Designing a minibinder against a putative intracellular protease/amidase

The target is a putative intracellular protease/amidase from Gammaproteobacteria.

Target sequence: MSKRVLIPVADGSEDLETVTLIDVLRRAEFDVVVASAEERRMLTCARGTRVTADAMLLDVLAQDFDLIVLPGGMPGAKTLGELEPLAERLRRQAAGGHAFAAICAAPPMACMPTACSRGAGSPAIRA

Starting binder sequence: DESNKEILERLLKLAEKIDEEYEKEKDESARISLEVLRKILIQLFVAASNFDGDPEVEEFKKKFQ

Here is the predicted structure of the unmutated complex.
């Protein structure tokens, strides 16, 4: 059976993390849905890479996903962390026992203050 | 859960494939690309909510820390 992965992306998401997460998860034979948190499908990553999402995030949030992965990068991580529908969706993912992950571009012990930090308003919780 | 185990198995299988390709690869640029893939895969194992403490995940992380 195919396993579905959601990767929410925003303007200012980290270029390398975003592209490489997509690459890795597709190499692992997951069905990857890249979904824009913006009001359009084309996003400009933190260092200028333009990525076209498969869908608008709000259009696919209600679907079932076996894994949800958030790329890091500023301000992308902040945008994703402040999006309440995504936060609610992640809480449901956790409550259902399904996996989620948030990747931080900063060194492991020095997460960026806004989106990767616990208690800073981010809905994502670092595992 | 069975779904979480399958996700983990697929990721670990990919990790093995990357290690095998890295050991055979002689081109330095291709080796660097494989190292980048491995580092992101490790970050995914570290960050994932349902994979903490899995013995195979921990072994993989130790190997490439």
């Amino acid at each position: 059976m195919s396993k579905r992965v959601l990767i929410p992306v925003a303007d200012g998401s980290e270029d390398l993390e975003t592209v490489t997460l997509i690459d890795v998860l597709r190499r692992a034979e997951f069905d990857v849905v890249v979904a824009s948190a913006e009001e359009r499908r084309m996003l400009t990553c933190a260092r200028g890479t333009r990525v076209t999402a498969d869908a608008m995030l709000l259009d696919v949030l209600a679907q079932d996903f076996d894994l949800i992965v958030l790329p890091g990068g500023m301000p992308g991580a902040k945008t994703l962390g402040e999006l309440e529908p995504l936060a609610e969706r992640l809480r449901r993912q956790a409550a259902g026992g399904h996996a989620f992950a948030a990747i931080c571009a900063a060194p492991p012990m020095a997460c960026m203050p806004t989106a990767c930090s616990r208690g800073a308003g981010s809905p994502a919780i670092r595992a | 859960d069975e779904s979480n185990k399958e996700i983990l198995e697929r990721l670990l299988k990919l990790a093995e494939k990357i290690d095998e390709e890295y050991e055979k690869e002689k081109d330095e640029s291709a080796r660097i690309s494989l190292e980048v893939l491995r580092k992101i895969l490790i970050q995914l194992f570290v960050a994932a909510s349902n994979f903490d403490g899995d013995p195979e995940v921990e072994e993989f992380k130790k190997k490439f820390q």

All structures and binding effects described here come from computation, and none has been measured.

The first variant, R10W, ranks far lower than the starting design, which serves as the reference. Arg10, in the binder's first helix, lies against the target's Lys3 and Phe30 and hydrogen-bonds to the backbone of Met1 and Glu29. With tryptophan, the binder cannot be placed reliably on the target. A broad, rigid ring may not fit where a flexible chain does.

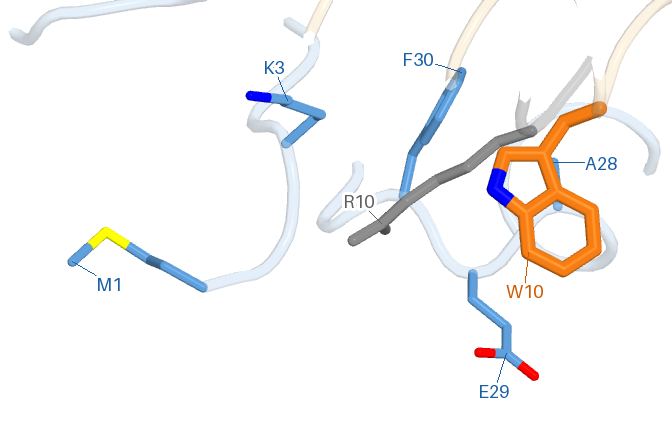
R10W near the target's Met1, Lys3, Glu29 and Phe30, with the old side chain in gray, the new one in orange and target residues in blue. Dashes in these pictures mark polar contacts in a single prediction; some don't hold up in repeat predictions, and the text doesn't count them.

With Q43Y, predicted binding is reduced. Gln43, in the binder's second helix, rests against Ile103 on a target strand, and tyrosine does the same. The larger ring finds no new partner, and the contacts do not explain the decline.

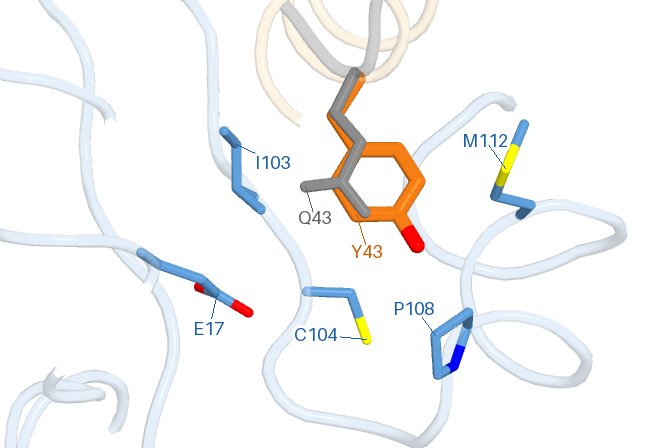
Q43Y with the target's Glu17, Ile103 and Cys104.

L11F leaves predicted binding about unchanged and is not kept. Leu11, in the first helix, touches the target's Phe30, while phenylalanine also reaches Leu25. The binder shifts, bringing its Ile40 and Leu41 onto the target's Val24 and its Leu44 onto Leu21. In exchange, its Ile7 leaves Leu67 and its Ile40 leaves Glu17. The gains and losses appear to cancel.

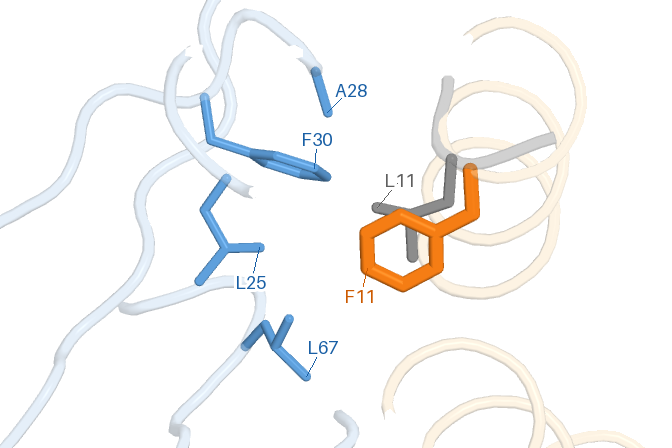
L11F with the target's Leu25, Ala28, Phe30 and Leu67.

A48I+S49P outperforms the reference in silico. Both edits lie in the loop after the second helix. Ala48 only grazes the target's Phe100 and Ala101, whereas isoleucine makes a nonpolar contact with Leu67. Ser49 hydrogen-bonds to the backbone of the target's Phe100; proline, which has no hydrogen to donate, gives this up and only brushes Phe100 and Arg118. The binder's Ile40 also gains the target's Val24, and its Leu44 gains Leu21 and Leu25. Added hydrophobic contact or a stiffer loop could be responsible, but neither edit can be credited alone. Both are carried forward in the new reference.

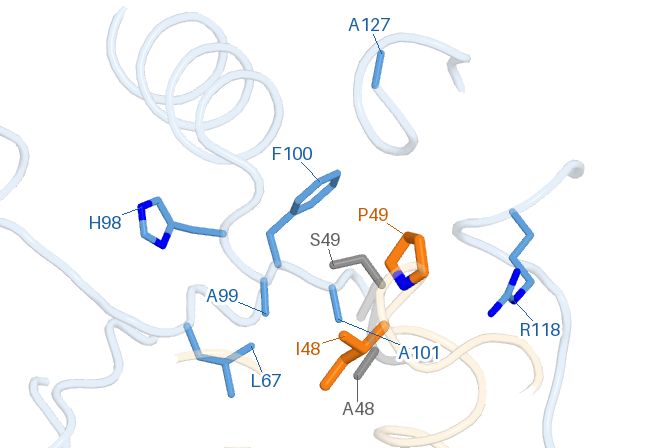
A48I+S49P with the target's Leu67, Phe100, Ala101 and Arg118.

L14R ranks lower. Leu14, in the first helix, covers Val24, Arg27 and Ala28 on a target helix. Arginine keeps these partners and adds a hydrogen bond to the backbone of Arg27, but it also brings positive charge close to that positive side chain. The binder's Leu37 loses Arg27, and its Ile40 loses Val24. Repulsion and disturbed packing probably outweigh the new bond.

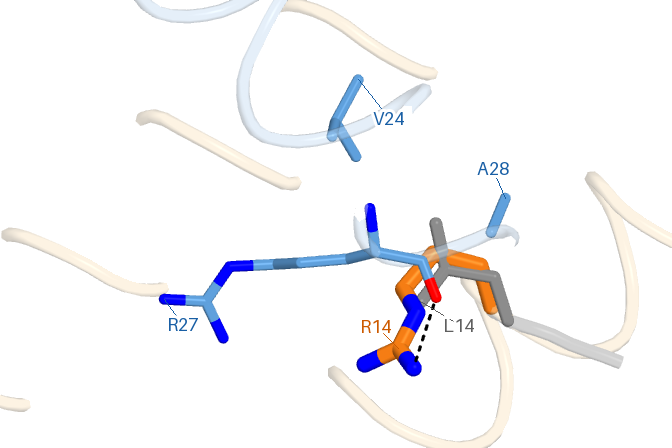
L14R with the target's Val24, Arg27 and Ala28.

The F45W variant underperforms in silico. Neither phenylalanine nor tryptophan at this second-helix position contacts the target consistently. Elsewhere, the binder's Leu11, Ile40 and Leu44 lose the target's Phe30, Val24 and Leu21, respectively, although its Leu41 gains Val24. The effect is presumably indirect, perhaps through the way the binder's helices sit together.

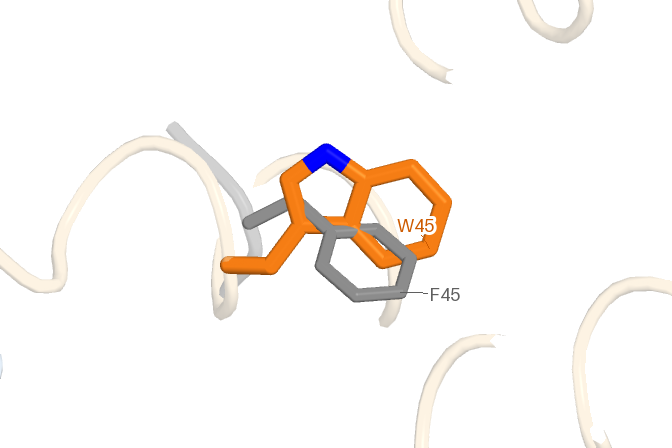
F45W, with no target residue close enough to be drawn.

Predicted binding is greatly reduced by I40E+A47P. In the second helix, Ile40 lies against the target's Glu17, Thr20, Leu21 and Val24, while Ala47 lightly touches the stretch from Phe100 to Ile103. The variant yields no dependable model of the complex. Glutamate would put a negative charge on a largely nonpolar patch beside the target's Glu17, and proline could distort the end of the helix. Either or both may be at fault.

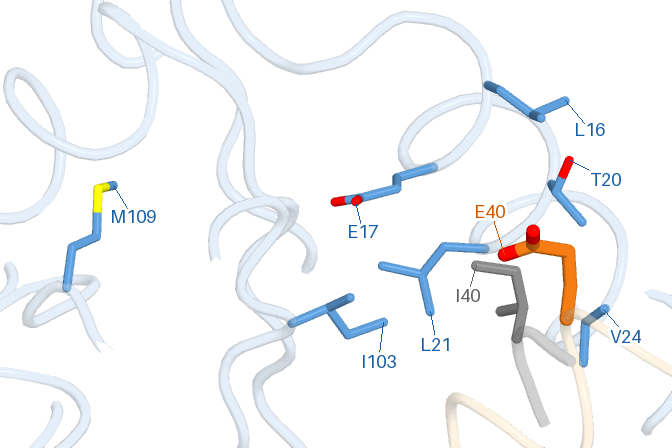
I40E with the target's Glu17, Thr20, Leu21 and Val24.

L11I+L44F ranks far below the reference. The binder's Leu11 meets the target's Phe30, and its Leu44 sits among Leu21, Leu25 and Val69. After the edits, the binder's placement is too uncertain for contacts to be assigned. Both replacements are hydrophobic, which points to shape: isoleucine branches close to the backbone, and phenylalanine needs more room than leucine. Their separate effects are unknown.

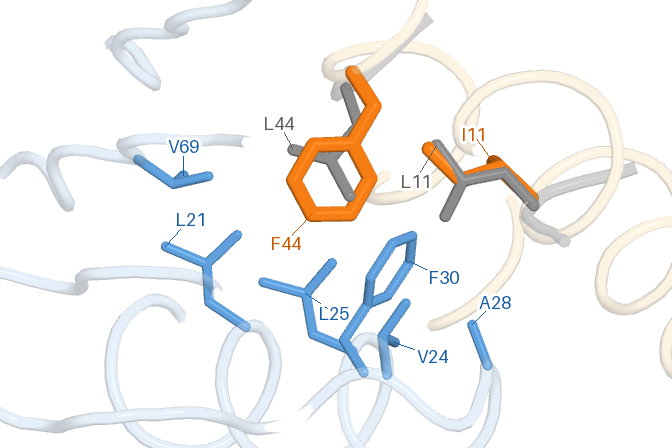
L11I+L44F with the target's Leu21, Leu25, Phe30 and Val69.

For L14F, predicted binding is reduced. The ring touches the same target residues as leucine, namely Val24, Arg27 and Ala28, but the binder's Leu37 loses Arg27, just as it does with L14R. Since phenylalanine is uncharged, the shared loss suggests that a larger side chain here disturbs its neighbours whatever its charge.

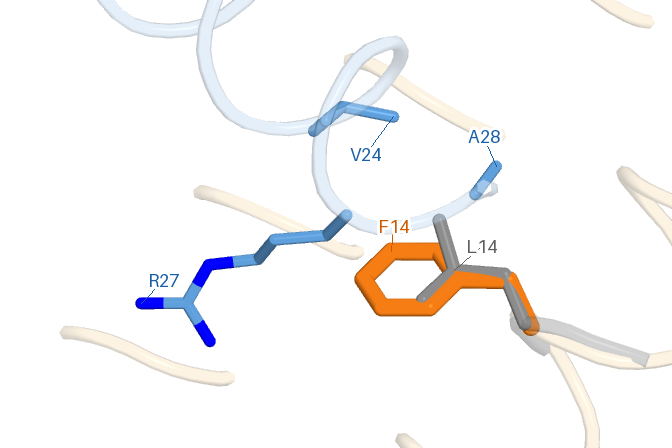
L14F with the target's Val24, Arg27 and Ala28.

I48F underperforms in silico by a wide margin. The binder's Ile48 contacts the target's Leu67, and phenylalanine extends this to Ala99, Phe100 and Ala101. However, the binder shifts, and its Asn50 loses a hydrogen bond to the backbone of the target's Gly97. The ring seems to win its extra contact by pushing the loop out of position.

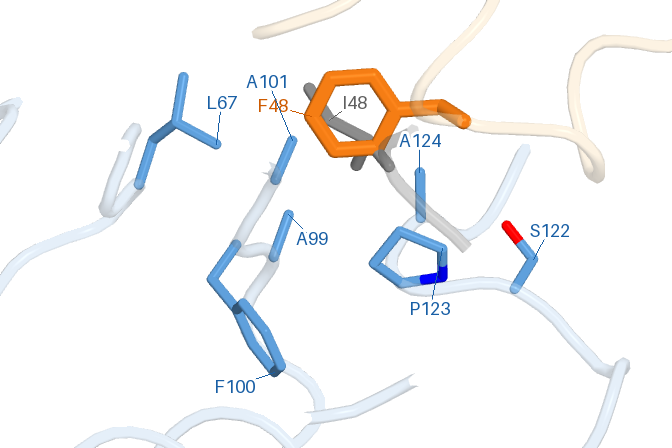
I48F with the target's Leu67, Ala99, Phe100 and Ala101.

With R10M, predicted binding is improved. Methionine keeps arginine's contacts with the target's Lys3 and Phe30 but cannot make its hydrogen bonds to the backbone of Met1 and Glu29. The binder's Leu41 also gains Val24 on the target. Those bonds appear dispensable, and a slim, flexible, uncharged chain may suit a site between an aromatic ring and a positive lysine better than either arginine or bulky tryptophan. The reference now carries R10M+A48I+S49P.

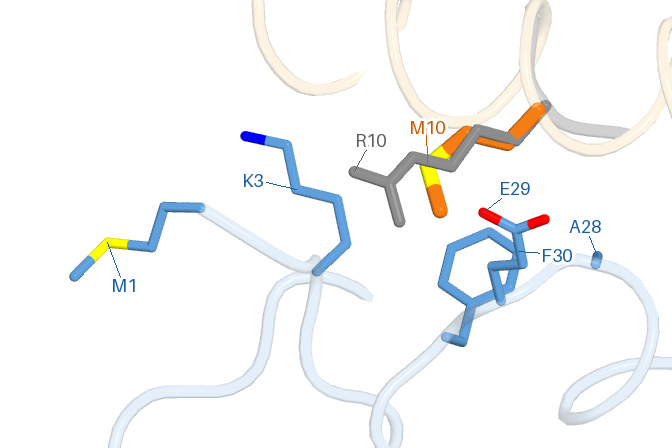
R10M with the target's Met1, Lys3, Glu29 and Phe30.

P49Y ranks lower. The binder's Pro49 only skims the target's Phe100, Gly119 and Ala120, and tyrosine finds no lasting partner at all. The binder's Val36 gains the target's Leu16, while its Ile40 loses Val24. With so little direct contact at stake, proline's value may lie in restraining the loop.

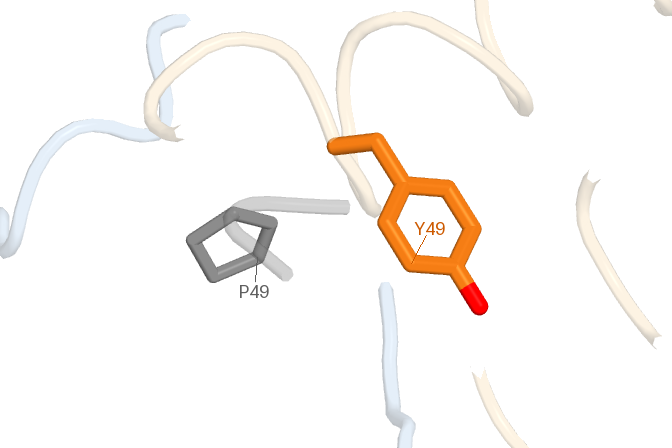
P49Y, with the old binder overlaid on the new pose and no target residue close enough to be drawn.

I48S ranks higher. Serine gives up isoleucine's contact with the target's Leu67, but hydrogen-bonds to the backbone of Phe100 and sits against Ala101. Next door, the binder's Ala47 settles onto the target's Ala102 and forms a backbone-to-backbone hydrogen bond with it, and the binder's Asn4 bonds to the backbone of Ala99. The price is the contact of its Ile40 with Val24, and of its Leu44 with Leu21 and Leu25. A small polar residue probably lets the loop approach the target's strand closely enough to pair with it. Ser48 joins Met10 and Pro49 in the reference.

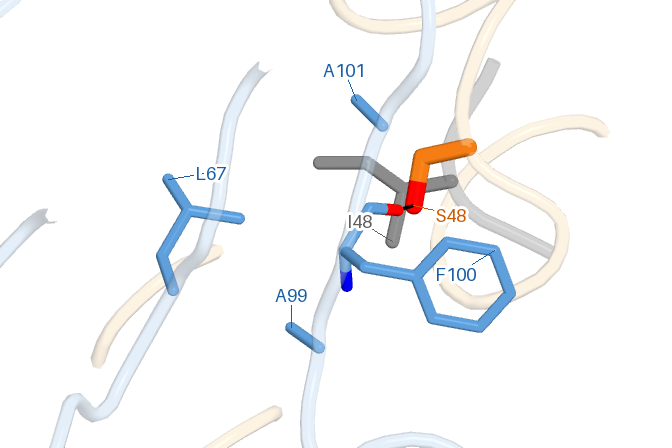
I48S with the target's Leu67, Ala99, Phe100 and Ala101.

The N50Q variant underperforms in silico. Like Asn50, glutamine at this loop position touches the target's Ala99 and hydrogen-bonds to the backbone of Phe100. Its neighbours change, however. The binder's Ala47 loses its backbone bond to Ala102, and its Ser48 loses both Phe100 and Ala101, although its Pro49 gains Arg118. One extra methylene group seems enough to pull the loop out of alignment with the strand.

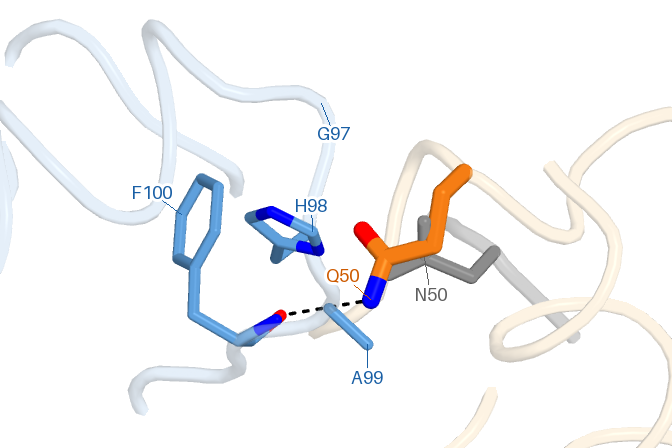
N50Q with the target's Gly97, His98, Ala99 and Phe100.

I7L reduces predicted binding sharply. Ile7, in the first helix, fits against the target's Phe30, Asp66 and Leu67. Leucine keeps Phe30 and Leu67 but trades Asp66 for Lys3. The binder's Asn4 loses its bond to the target's Ala99, and its distant Ala47 loses both contact and backbone pairing with Ala102. The two side chains are isomers, so the branching at this position probably helps set how the whole binder sits.

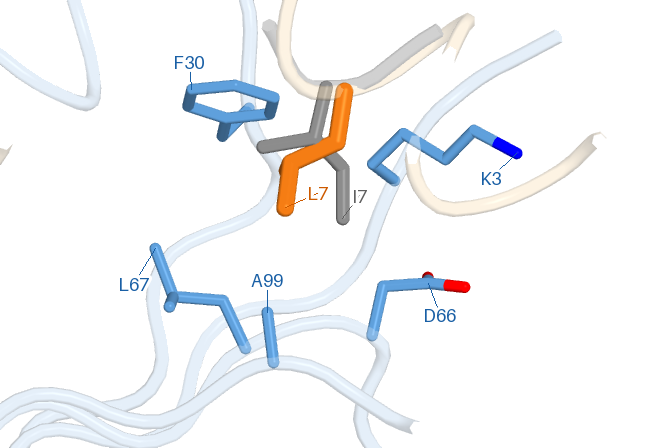
I7L with the target's Lys3, Phe30, Asp66 and Leu67.

L14K+S48E ranks far lower. Lysine in the first helix keeps the target's Arg27 and Ala28 but loses leucine's contact with Val24. Glutamate in the loop still bonds to the backbone of the target's Phe100, yet lies against Ala99 instead of Ala101, and the binder's Ala47 comes away from Ala102 and Ile103. A positive charge near Arg27 and a long, charged residue in the close-fitting loop are both plausible causes, and this variant cannot separate them.

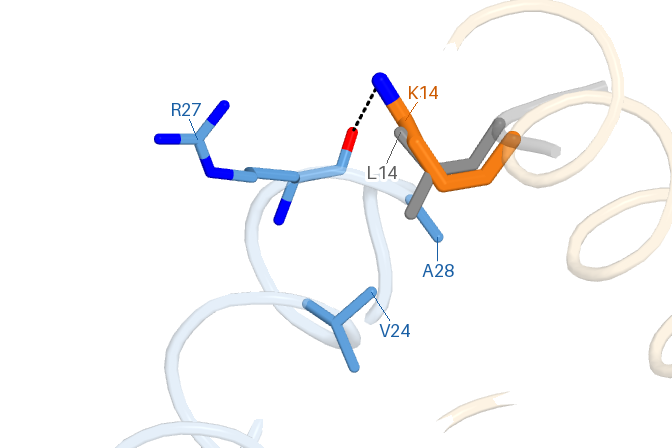
L14K with the target's Val24, Arg27 and Ala28.

Predicted binding is much reduced with L41W. Leu41, in the second helix, touches the target's Val24. Tryptophan adds Leu25, and the binder's Leu44 regains Leu21. These gains do not explain the outcome, though the large ring may be hard to accommodate without strain.

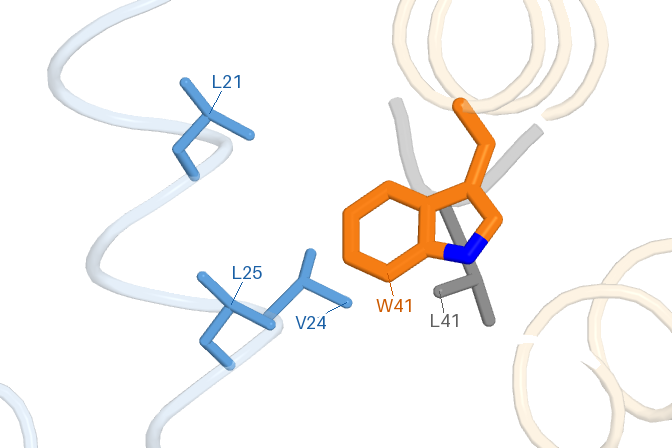
L41W with the target's Leu21, Val24 and Leu25.

F51L strongly underperforms in silico. Phe51, in the binder's loop, rests on the target's Ala99, whereas leucine makes no stable contact with the target. The binder's Ala47 loses Ala102, including the backbone bond, and Ile103, and the return of its Leu44 to the target's Leu25 does not compensate. The aromatic ring probably braces the loop against the strand.

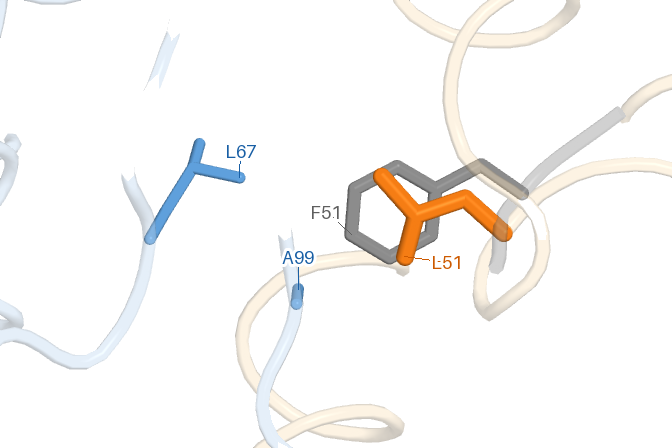
F51L with the target's Leu67 and Ala99.

The best design overall differs from the start by R10M+A48S+S49P. It ranks far higher than the starting design, and its interface is predicted with confidence.

Final binder sequence: DESNKEILEMLLKLAEKIDEEYEKEKDESARISLEVLRKILIQLFVASPNFDGDPEVEEFKKKFQ

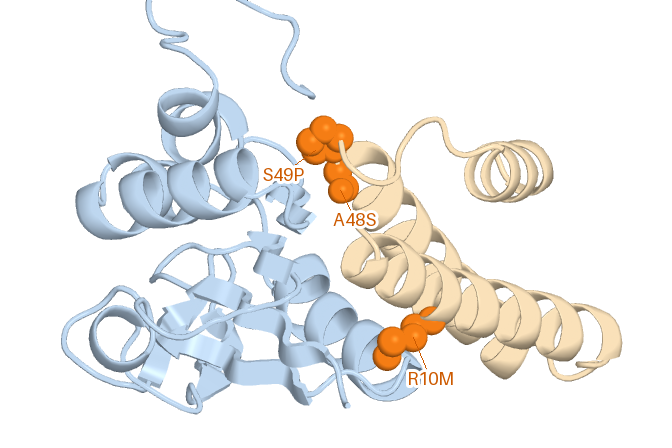
The final complex, with the target in pale blue, the binder in pale orange and the side chains that differ from the start as orange spheres.

For this target, the predictions favor mostly aliphatic side chains of moderate size on the two binder helices. In the first, Ile7, Met10 and Leu11 gather around the target's Phe30, and Leu14 covers Val24, Arg27 and Ala28. Position 7 prefers isoleucine to leucine, position 10 does best with a flexible, uncharged chain, and position 11 tolerates phenylalanine without benefit. In the second, Leu37, Ile40 and Leu41 lie along the target helix from Glu17 to Arg27, while Gln43 meets Ile103 and Leu44 meets Val69. The binder's Ser3, Asn4 and Glu6 add polar contacts with the target's Lys3, Asp66 and the backbone of Gly97 and Ala99, though these positions are not varied.

Along the target's strand from Ala99 to Ile103, the predictions favor a close fit with hydrogen bonds to the backbone. The binder supplies this through a small Ala47, a small polar Ser48, a rigid Pro49, the short amide of Asn50 and the ring of Phe51.

The predictions disfavor introducing large rings at binder positions 10, 14, 41, 43, 45, 48 and 49, placing positive charge beside the target's Arg27, lengthening residue 50 and removing the ring at 51. The pairs I40E+A47P, L11I+L44F and L14K+S48E are also disfavored, without the blame falling on one edit alone. Extra contact by itself is a poor guide to predicted binding here, and an edit is better judged together with what it does to the rest of the interface.